# Side-chain swaps in a minibinder for a putative restriction endonuclease domain

The starting design was a 66-residue, largely helical minibinder set against a putative restriction endonuclease domain-containing protein from Cyanophyceae. Every structure described here, and every gain, loss or lack of change in binding, was computed rather than measured.

Target sequence, possibly one domain of the protein: MTATLPIAHFSITDYHRMIEAGIIGDRRIELINGLLVEMSPEGVEHTYFEENLAKQLEKALAGKAYVRENKPITLADSEPEPDIAVVKLPRSQYLQHHPFAEHILLVVEVAKSSLPYDRTIKKELYAQANIPEYWLVDLQNRRVMVWRSPQGKTYQTELECNLADLLSMAAFPKLSITVASIFAD

Starting binder: DPEEVLLSDADVAMLARRFRRTRDPFETAVILQILGEAVRAGPDSVVPLSREAREALARFRREARQ

A model of the two together, with the target as the first chain:
Amino acid sequence: MTATLPIAHFSITDYHRMIEAGIIGDRRIELINGLLVEMSPEGVEHTYFEENLAKQLEKALAGKAYVRENKPITLADSEPEPDIAVVKLPRSQYLQHHPFAEHILLVVEVAKSSLPYDRTIKKELYAQANIPEYWLVDLQNRRVMVWRSPQGKTYQTELECNLADLLSMAAFPKLSITVASIFAD
Amino acid sequence: DPEEVLLSDADVAMLARRFRRTRDPFETAVILQILGEAVRAGPDSVVPLSREAREALARFRREARQ
């Protein structure tokens, strides 16, 4: 017998039906390009610095945008759960659906072991969805990679922000945080 | 050579429980292939399954009775 590994692809509708039927259970799964991908457990460093950044963004953006942590966003063939998503107000619209790409101002991934995946697969995913800005917080090198201006599967602008730099969203250029403050312990 | 198979709600529940417990990539892929058909077709539906999926389903059914 040939050991062929069948690969099932799922639409967003299929995926939501699986969730509603309880099929996923407690498994930490994302839908990525039609495939169910299991997420690794988050380490202590990831959790700590993700929370630092989320709190700073919430403070800086109070009244201007909604900061979501570890919650789904719904794209054409994917439903990832980015560490942080900054989305448009009003928050009440997300009682009807998760944010779509048109609602999203920024996605942030905090990475150490997942750095290759977040720098390649996730970047391509977010660019293809026309998410205007993507930040990768690189815990290994203590820097933030910033991508803007999506076109197809790529971003046209790439910046590297080191500890000495200020970091701001293109959507709110007058609101900045220091990169050093993200990595403060 | 897909053939149509009736998938009951009990089959779906059994497969879902197995999906949540297994860490075998081949078993996971086969279970998701079957569940994908079931999710698209609805409850207590007849779905086309490949020979490999039908053989796996028969095995899972036997193991569930034990």

The binder's first helix lay along a target loop, with Phe19 against the target's Ile23, Ile24, Arg27 and Ile29. Its second helix ran from the target's Leu5 and Pro6, past Phe10, to a helix bearing Asp14, Arg17 and Met18. There the binder's Val39 packed and its Arg40 formed a salt bridge with Asp14. Each variant was made from, and compared with, the best design so far, called the baseline.

## Ala29Gln

Ala29Gln, in the second helix, sent computed binding sharply up. Alanine had packed against the target's Leu5, whereas glutamine reached Ile7 and hydrogen-bonded to the backbone of Ala8. A longer side chain ending in an amide probably suited this stretch, which offered both nonpolar surface and accessible backbone. The variant became the baseline.

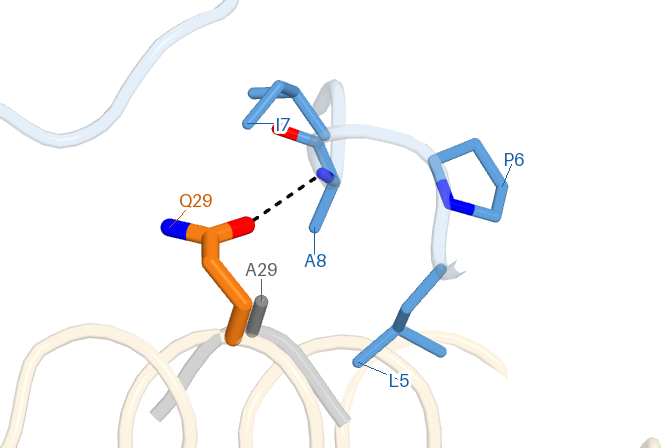
Ala29Gln near the target's Leu5, Ile7 and Ala8, with the old side chain gray, the new one orange and target residues blue. Only one of the repeated predictions is pictured each time, with dashes for its possible hydrogen bonds; the text goes by what most predictions agree on, which may be fewer bonds.

## Leu32Ser

Computed binding went down with Leu32Ser, also in the second helix. Leucine had rested on the target's Phe10 and Leu36, but serine only grazed these and Met18, and the binder's Gln29 lost its bond to Ala8. A small polar group presumably left this hydrophobic patch poorly covered.

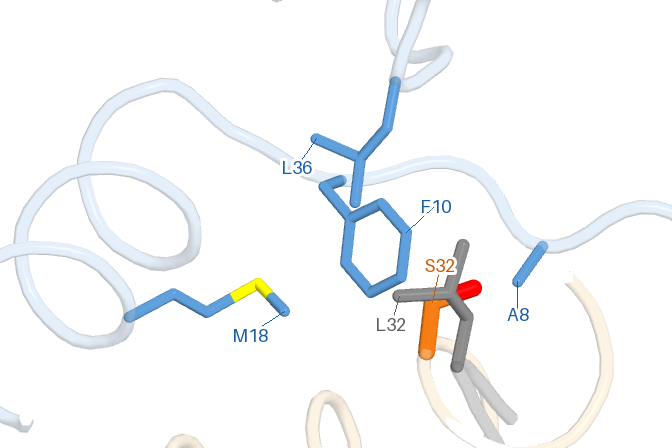
Leu32Ser beside the target's Phe10, Met18 and Leu36.

## Leu32Asn

Leu32Asn was predicted to be severely damaging. The binder could no longer be placed reliably, so no new contacts could be read. Asparagine approaches leucine in size, which suggested that the target's Phe10 and Leu36 called for nonpolar character as well as bulk.

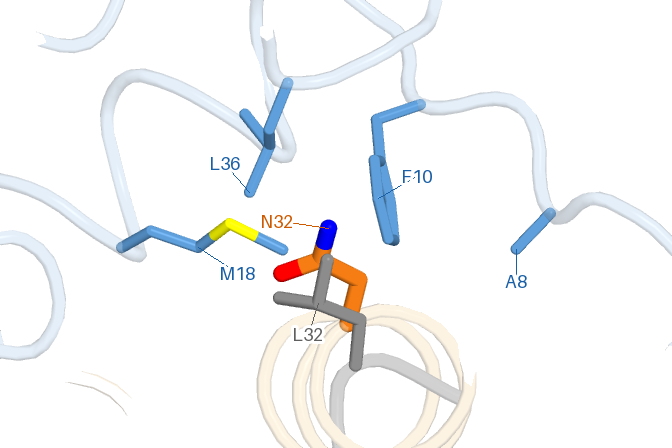
Leu32Asn with the target's Phe10, Met18 and Leu36.

## Leu35Phe

With Leu35Phe, computed binding fell steeply. Leucine had packed from the second helix onto the target's Ile23, and the variant yielded no trustworthy arrangement of the two chains. Both residues are hydrophobic, so the larger, rigid ring may simply have fitted badly.

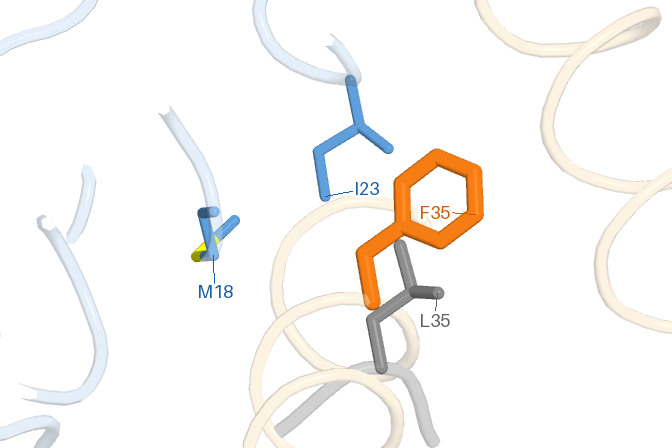
Leu35Phe near the target's Met18 and Ile23.

## Val39Glu

Val39Glu, late in the second helix, was predicted to be highly damaging. Valine had touched the target's Met18, while glutamate left the binding mode uncertain. Although the target's Arg17 lay nearby, a longer, charged side chain was probably a poor match for a snug nonpolar contact.

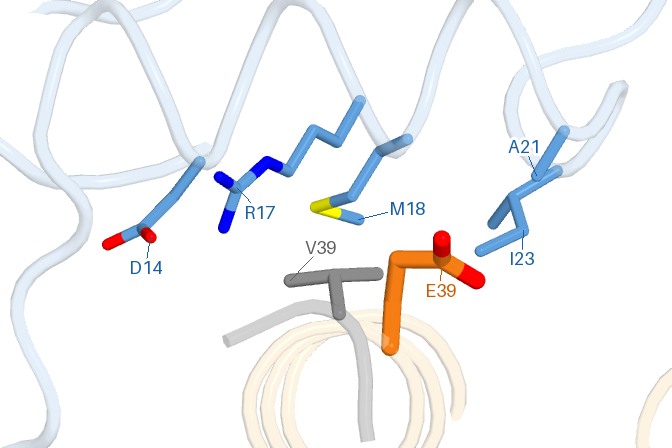
Val39Glu among the target's Asp14, Arg17 and Met18.

## Glu4Gln and Ala16Lys

Together, Glu4Gln and Ala16Lys were predicted to be advantageous. Position 4, in a binder strand, had no lasting target contact in either form. In the first helix, Ala16 had packed on the target's Ile23, whereas lysine hydrogen-bonded to the backbone of Ala21.

Neighboring contacts shifted too. The binder's Thr22 and Thr28 gained hydrogen bonds to the target's Arg27, and Gln29 gained one to the backbone of the target's Leu36. The binder's Phe19 left the target's Ile23 and Ile29, and Arg20 lost its bond to the target's Gly22. Neither swap was tested alone, so neither could be credited, and both entered the baseline.

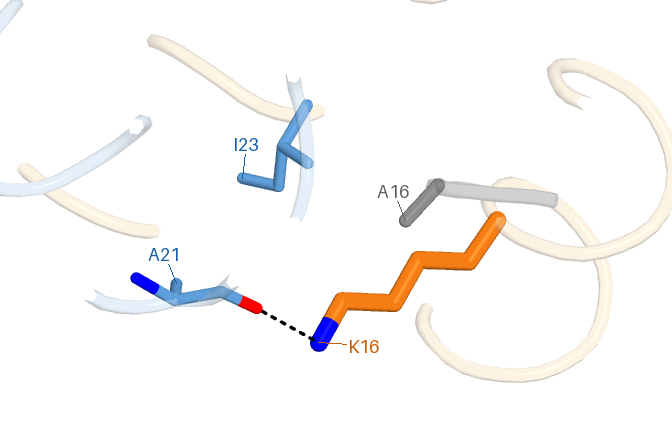
Ala16Lys beside the target's Ala21 and Ile23.

## Gln29Asn

Gln29Asn drove computed binding far down. Glutamine had hydrogen-bonded to the backbone of the target's Leu36. Asparagine, one methylene shorter, merely packed on the target's Leu5, which the binder's Val30 and Gln33 ceased to touch. Like the original alanine, it apparently lacked the reach to bond to the backbone.

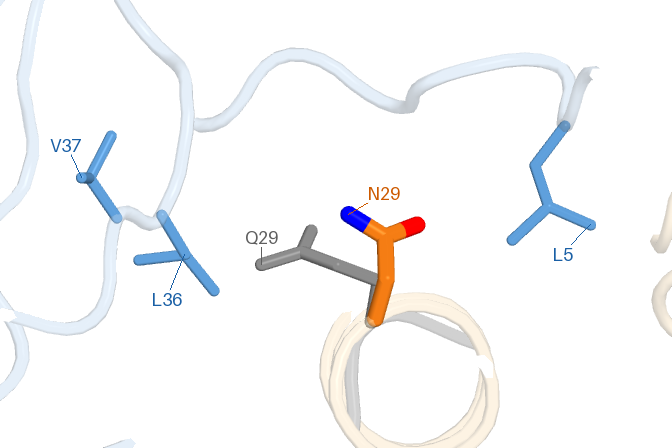
Gln29Asn with the target's Leu5, Leu36 and Val37.

## Gln33Arg

Gln33Arg, midway along the second helix, was predicted to be strongly damaging. Yet arginine kept glutamine's packing on the target's Leu5 and Ala8 and its hydrogen bond to the Pro6 backbone. Elsewhere, the binder's Thr22 lost its backbone bond to the target's Arg27. These contacts did not readily explain so large a drop.

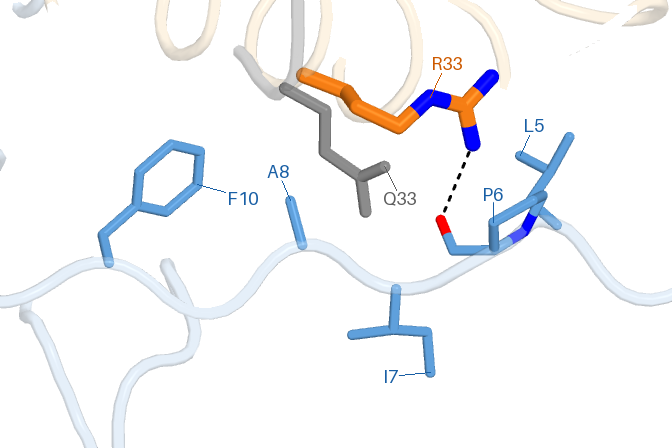
Gln33Arg along the target's Leu5, Pro6 and Ala8.

## Glu37Leu

Computed binding went up with Glu37Leu, in the second helix. Glutamate had only brushed the target's Phe10, whereas leucine packed against it, plausibly because a hydrocarbon is a better partner for that ring than a carboxylate. The binder's Gln33 gained contact with the target's Ile7 and moved its hydrogen bond from the Pro6 backbone to that of Ala8, while Phe26 left the target's Leu5. This variant became the baseline.

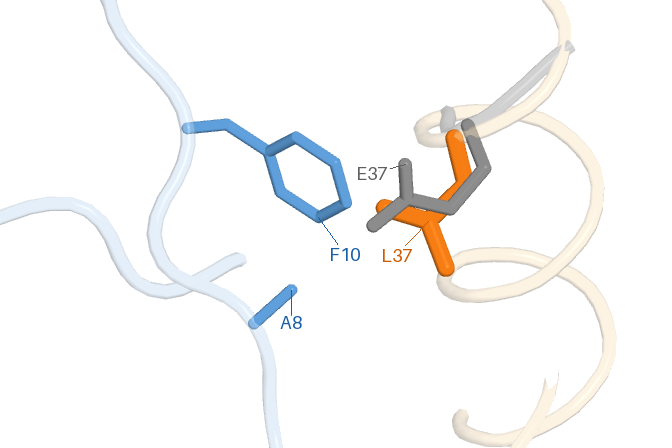
Glu37Leu next to the target's Ala8 and Phe10.

## Gln33Ala and Glu52Leu

The pairing of Gln33Ala and Glu52Leu was predicted to be damaging. Glutamine had packed on the target's Ile7, Ala8 and Phe10 and bonded to the Ala8 backbone, but alanine scarcely reached Phe10. In the third helix, leucine turned Glu52's glancing contact into packing on the target's Thr4 and Leu5. This variant alone could not separate the two effects.

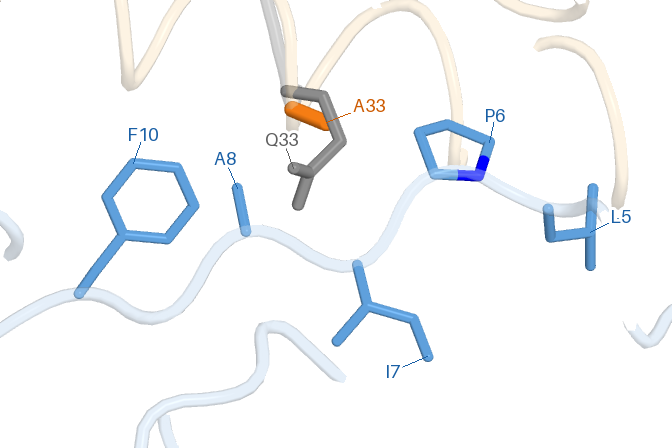
Gln33Ala near the target's Ile7, Ala8 and Phe10.

## Val39His

Val39His lowered computed binding greatly. Valine had packed on the target's Arg17 and Met18, and histidine kept Arg17 but traded Met18 for Ile23. As with glutamate, a larger and more polar group seemed unable to take valine's place against the methionine.

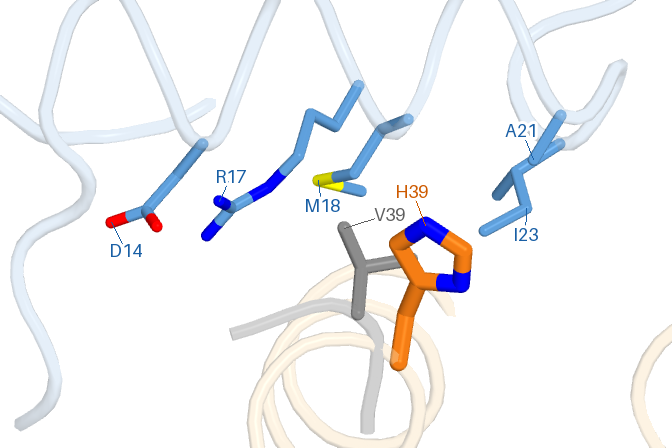
Val39His among the target's Arg17, Met18 and Ile23.

## Phe19Tyr

Phe19Tyr, in the first helix, brought computed binding down. Tyrosine preserved the packing on the target's Ile24 and Arg27 and the backbone bond to Arg27, and even added a hydrogen bond to the Ile24 backbone. The contacts left the loss unexplained, though stripping water from a hydroxyl can cost more than its new bond repays.

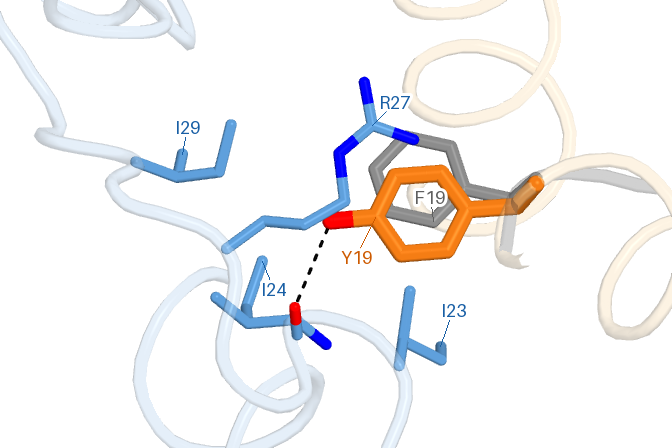
Phe19Tyr against the target's Ile24 and Arg27.

## Gln33Ala

On its own, Gln33Ala was predicted to be damaging. Alanine still touched the target's Ile7, but gave up the packing on Ala8 and Phe10 and the bond to the Ala8 backbone. The binder's Lys16 and Ser50 also lost contacts, and new packing by its Phe26, Val30 and Leu32 evidently did not compensate. Removing this glutamine was therefore enough to cause a decline without Glu52Leu.

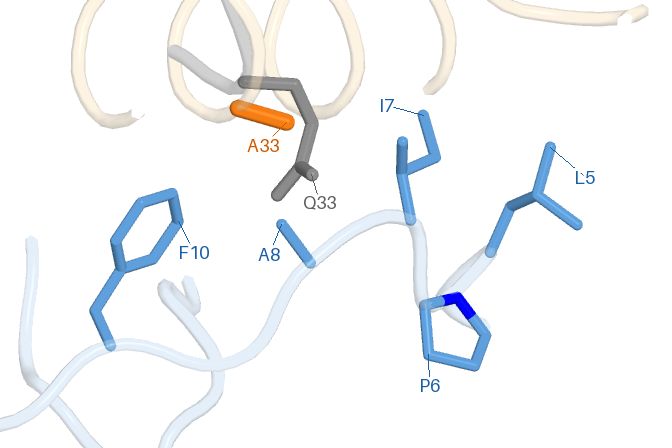
Gln33Ala with the target's Ile7, Ala8 and Phe10.

## Gly36Leu

Computed binding dropped heavily with Gly36Leu, in the second helix. Glycine had sat lightly against the target's Phe10 and Met18, and leucine packed on both and on Asp14. However, the binder's Leu37 lost the target's Phe10, and Gln33 lost Ile7 and its bond to Ala8. Glycine probably allowed a close approach of the helix that the added bulk disturbed.

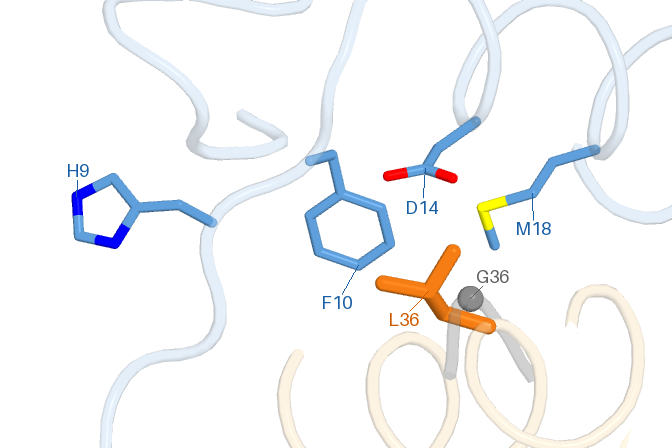
Gly36Leu facing the target's Phe10, Asp14 and Met18.

## Phe19Thr

Phe19Thr made computed binding go down. The backbone bond to the target's Arg27 survived, but the ring's packing on Ile24 and Arg27 disappeared, and the binder's Leu37 lost the target's Phe10. Threonine was probably too small to cover the loop, despite new packing by the binder's Thr28 and Val39.

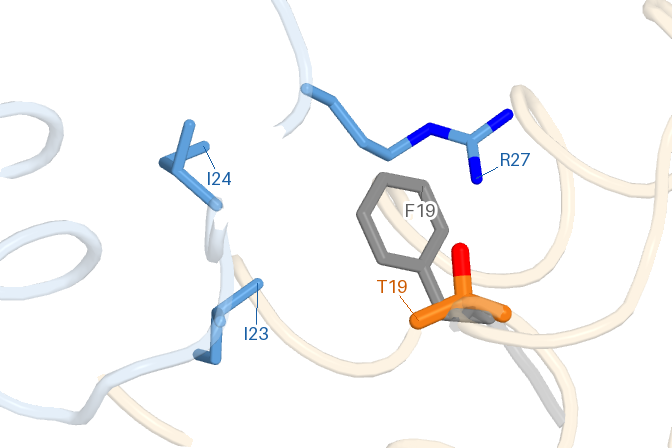
Phe19Thr beside the target's Ile24 and Arg27.

## Phe19Asp

Phe19Asp was predicted to be very damaging. Aspartate formed a salt bridge with the target's Arg27, but gave up phenylalanine's packing and backbone bond, and the binder's Thr22 and Thr28 lost their bonds to that arginine. One ion pair seemed a poor exchange for nonpolar cover and several hydrogen bonds.

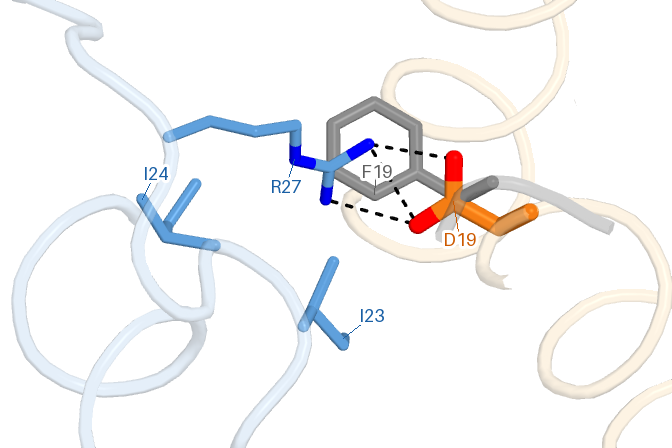
Phe19Asp near the target's Ile24 and Arg27.

## Leu32Glu and Ala53Val

Combining Leu32Glu with Ala53Val sent computed binding steeply down. Glutamate still packed on the target's Leu36, and valine, in the third helix, firmed up alanine's faint contact with the target's Leu5. The binder's Gln29 and Thr22 lost their hydrogen bonds to the target, and Phe19 shifted. Charge at position 32 was a plausible cause, given the serine and asparagine results, but the swaps were not separated.

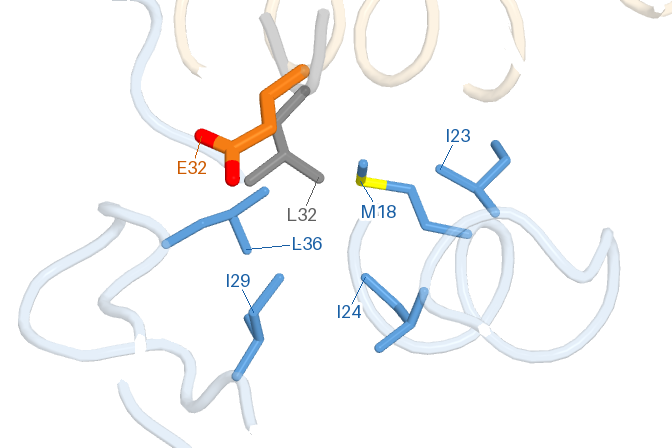
Leu32Glu among the target's Met18, Ile29 and Leu36.

## Arg40Tyr and Glu52Met

Arg40Tyr with Glu52Met was predicted to be severely damaging. The binder's Arg40 had formed a salt bridge with the target's Asp14 and hydrogen-bonded to the His9 backbone, while Glu52 had only skimmed the target's Thr4, Leu5 and Pro6. No dependable complex emerged for the variant. Tyrosine cannot supply the positive charge, but a role for methionine could not be excluded.

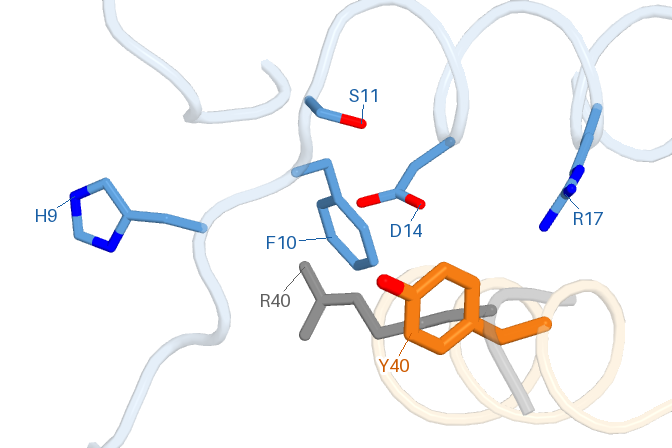
Arg40Tyr near the target's His9, Asp14 and Arg17.

## The resulting design

The best design carried Glu4Gln, Ala16Lys, Ala29Gln and Glu37Leu. Its computed binding was far above that of the start, and its interface was modelled with confidence.

Its sequence: DPEQVLLSDADVAMLKRRFRRTRDPFETQVILQILGLAVRAGPDSVVPLSREAREALARFRREARQ

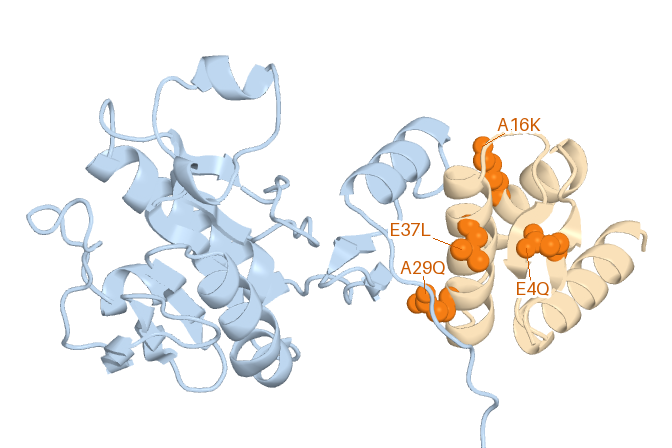
The whole final complex, with the target pale blue, the binder pale orange and side chains that differ from the start as orange spheres.

## What this target wants from a binder

The predictions favored a second helix that combined nonpolar packing with hydrogen bonds to the target's backbone. Glutamine suited binder positions 29 and 33, bonding to the target's Leu36 and Ala8, respectively. Leucine suited positions 32, 35 and 37, against the target's Leu36, Ile23 and Phe10. Glycine at 36 and valine at 39 appeared to keep the fit close. Arginine at 40 paired with the target's Asp14, although its value was never isolated.

On the first helix, the predictions favored phenylalanine at 19 over the target's Ile24 and Arg27, with the binder's Thr22 and Thr28 also bonding to that arginine. Lysine at 16 was supported only in company with Glu4Gln.

The changes to avoid, by these predictions, were polar replacements at binder positions 19, 32 and 39, added bulk at 35 and 36, shorter side chains at 29 and 33, and arginine at 33. A new hydrogen bond, salt bridge or packing contact did not by itself raise computed binding, and was best judged alongside what the rest of the interface lost.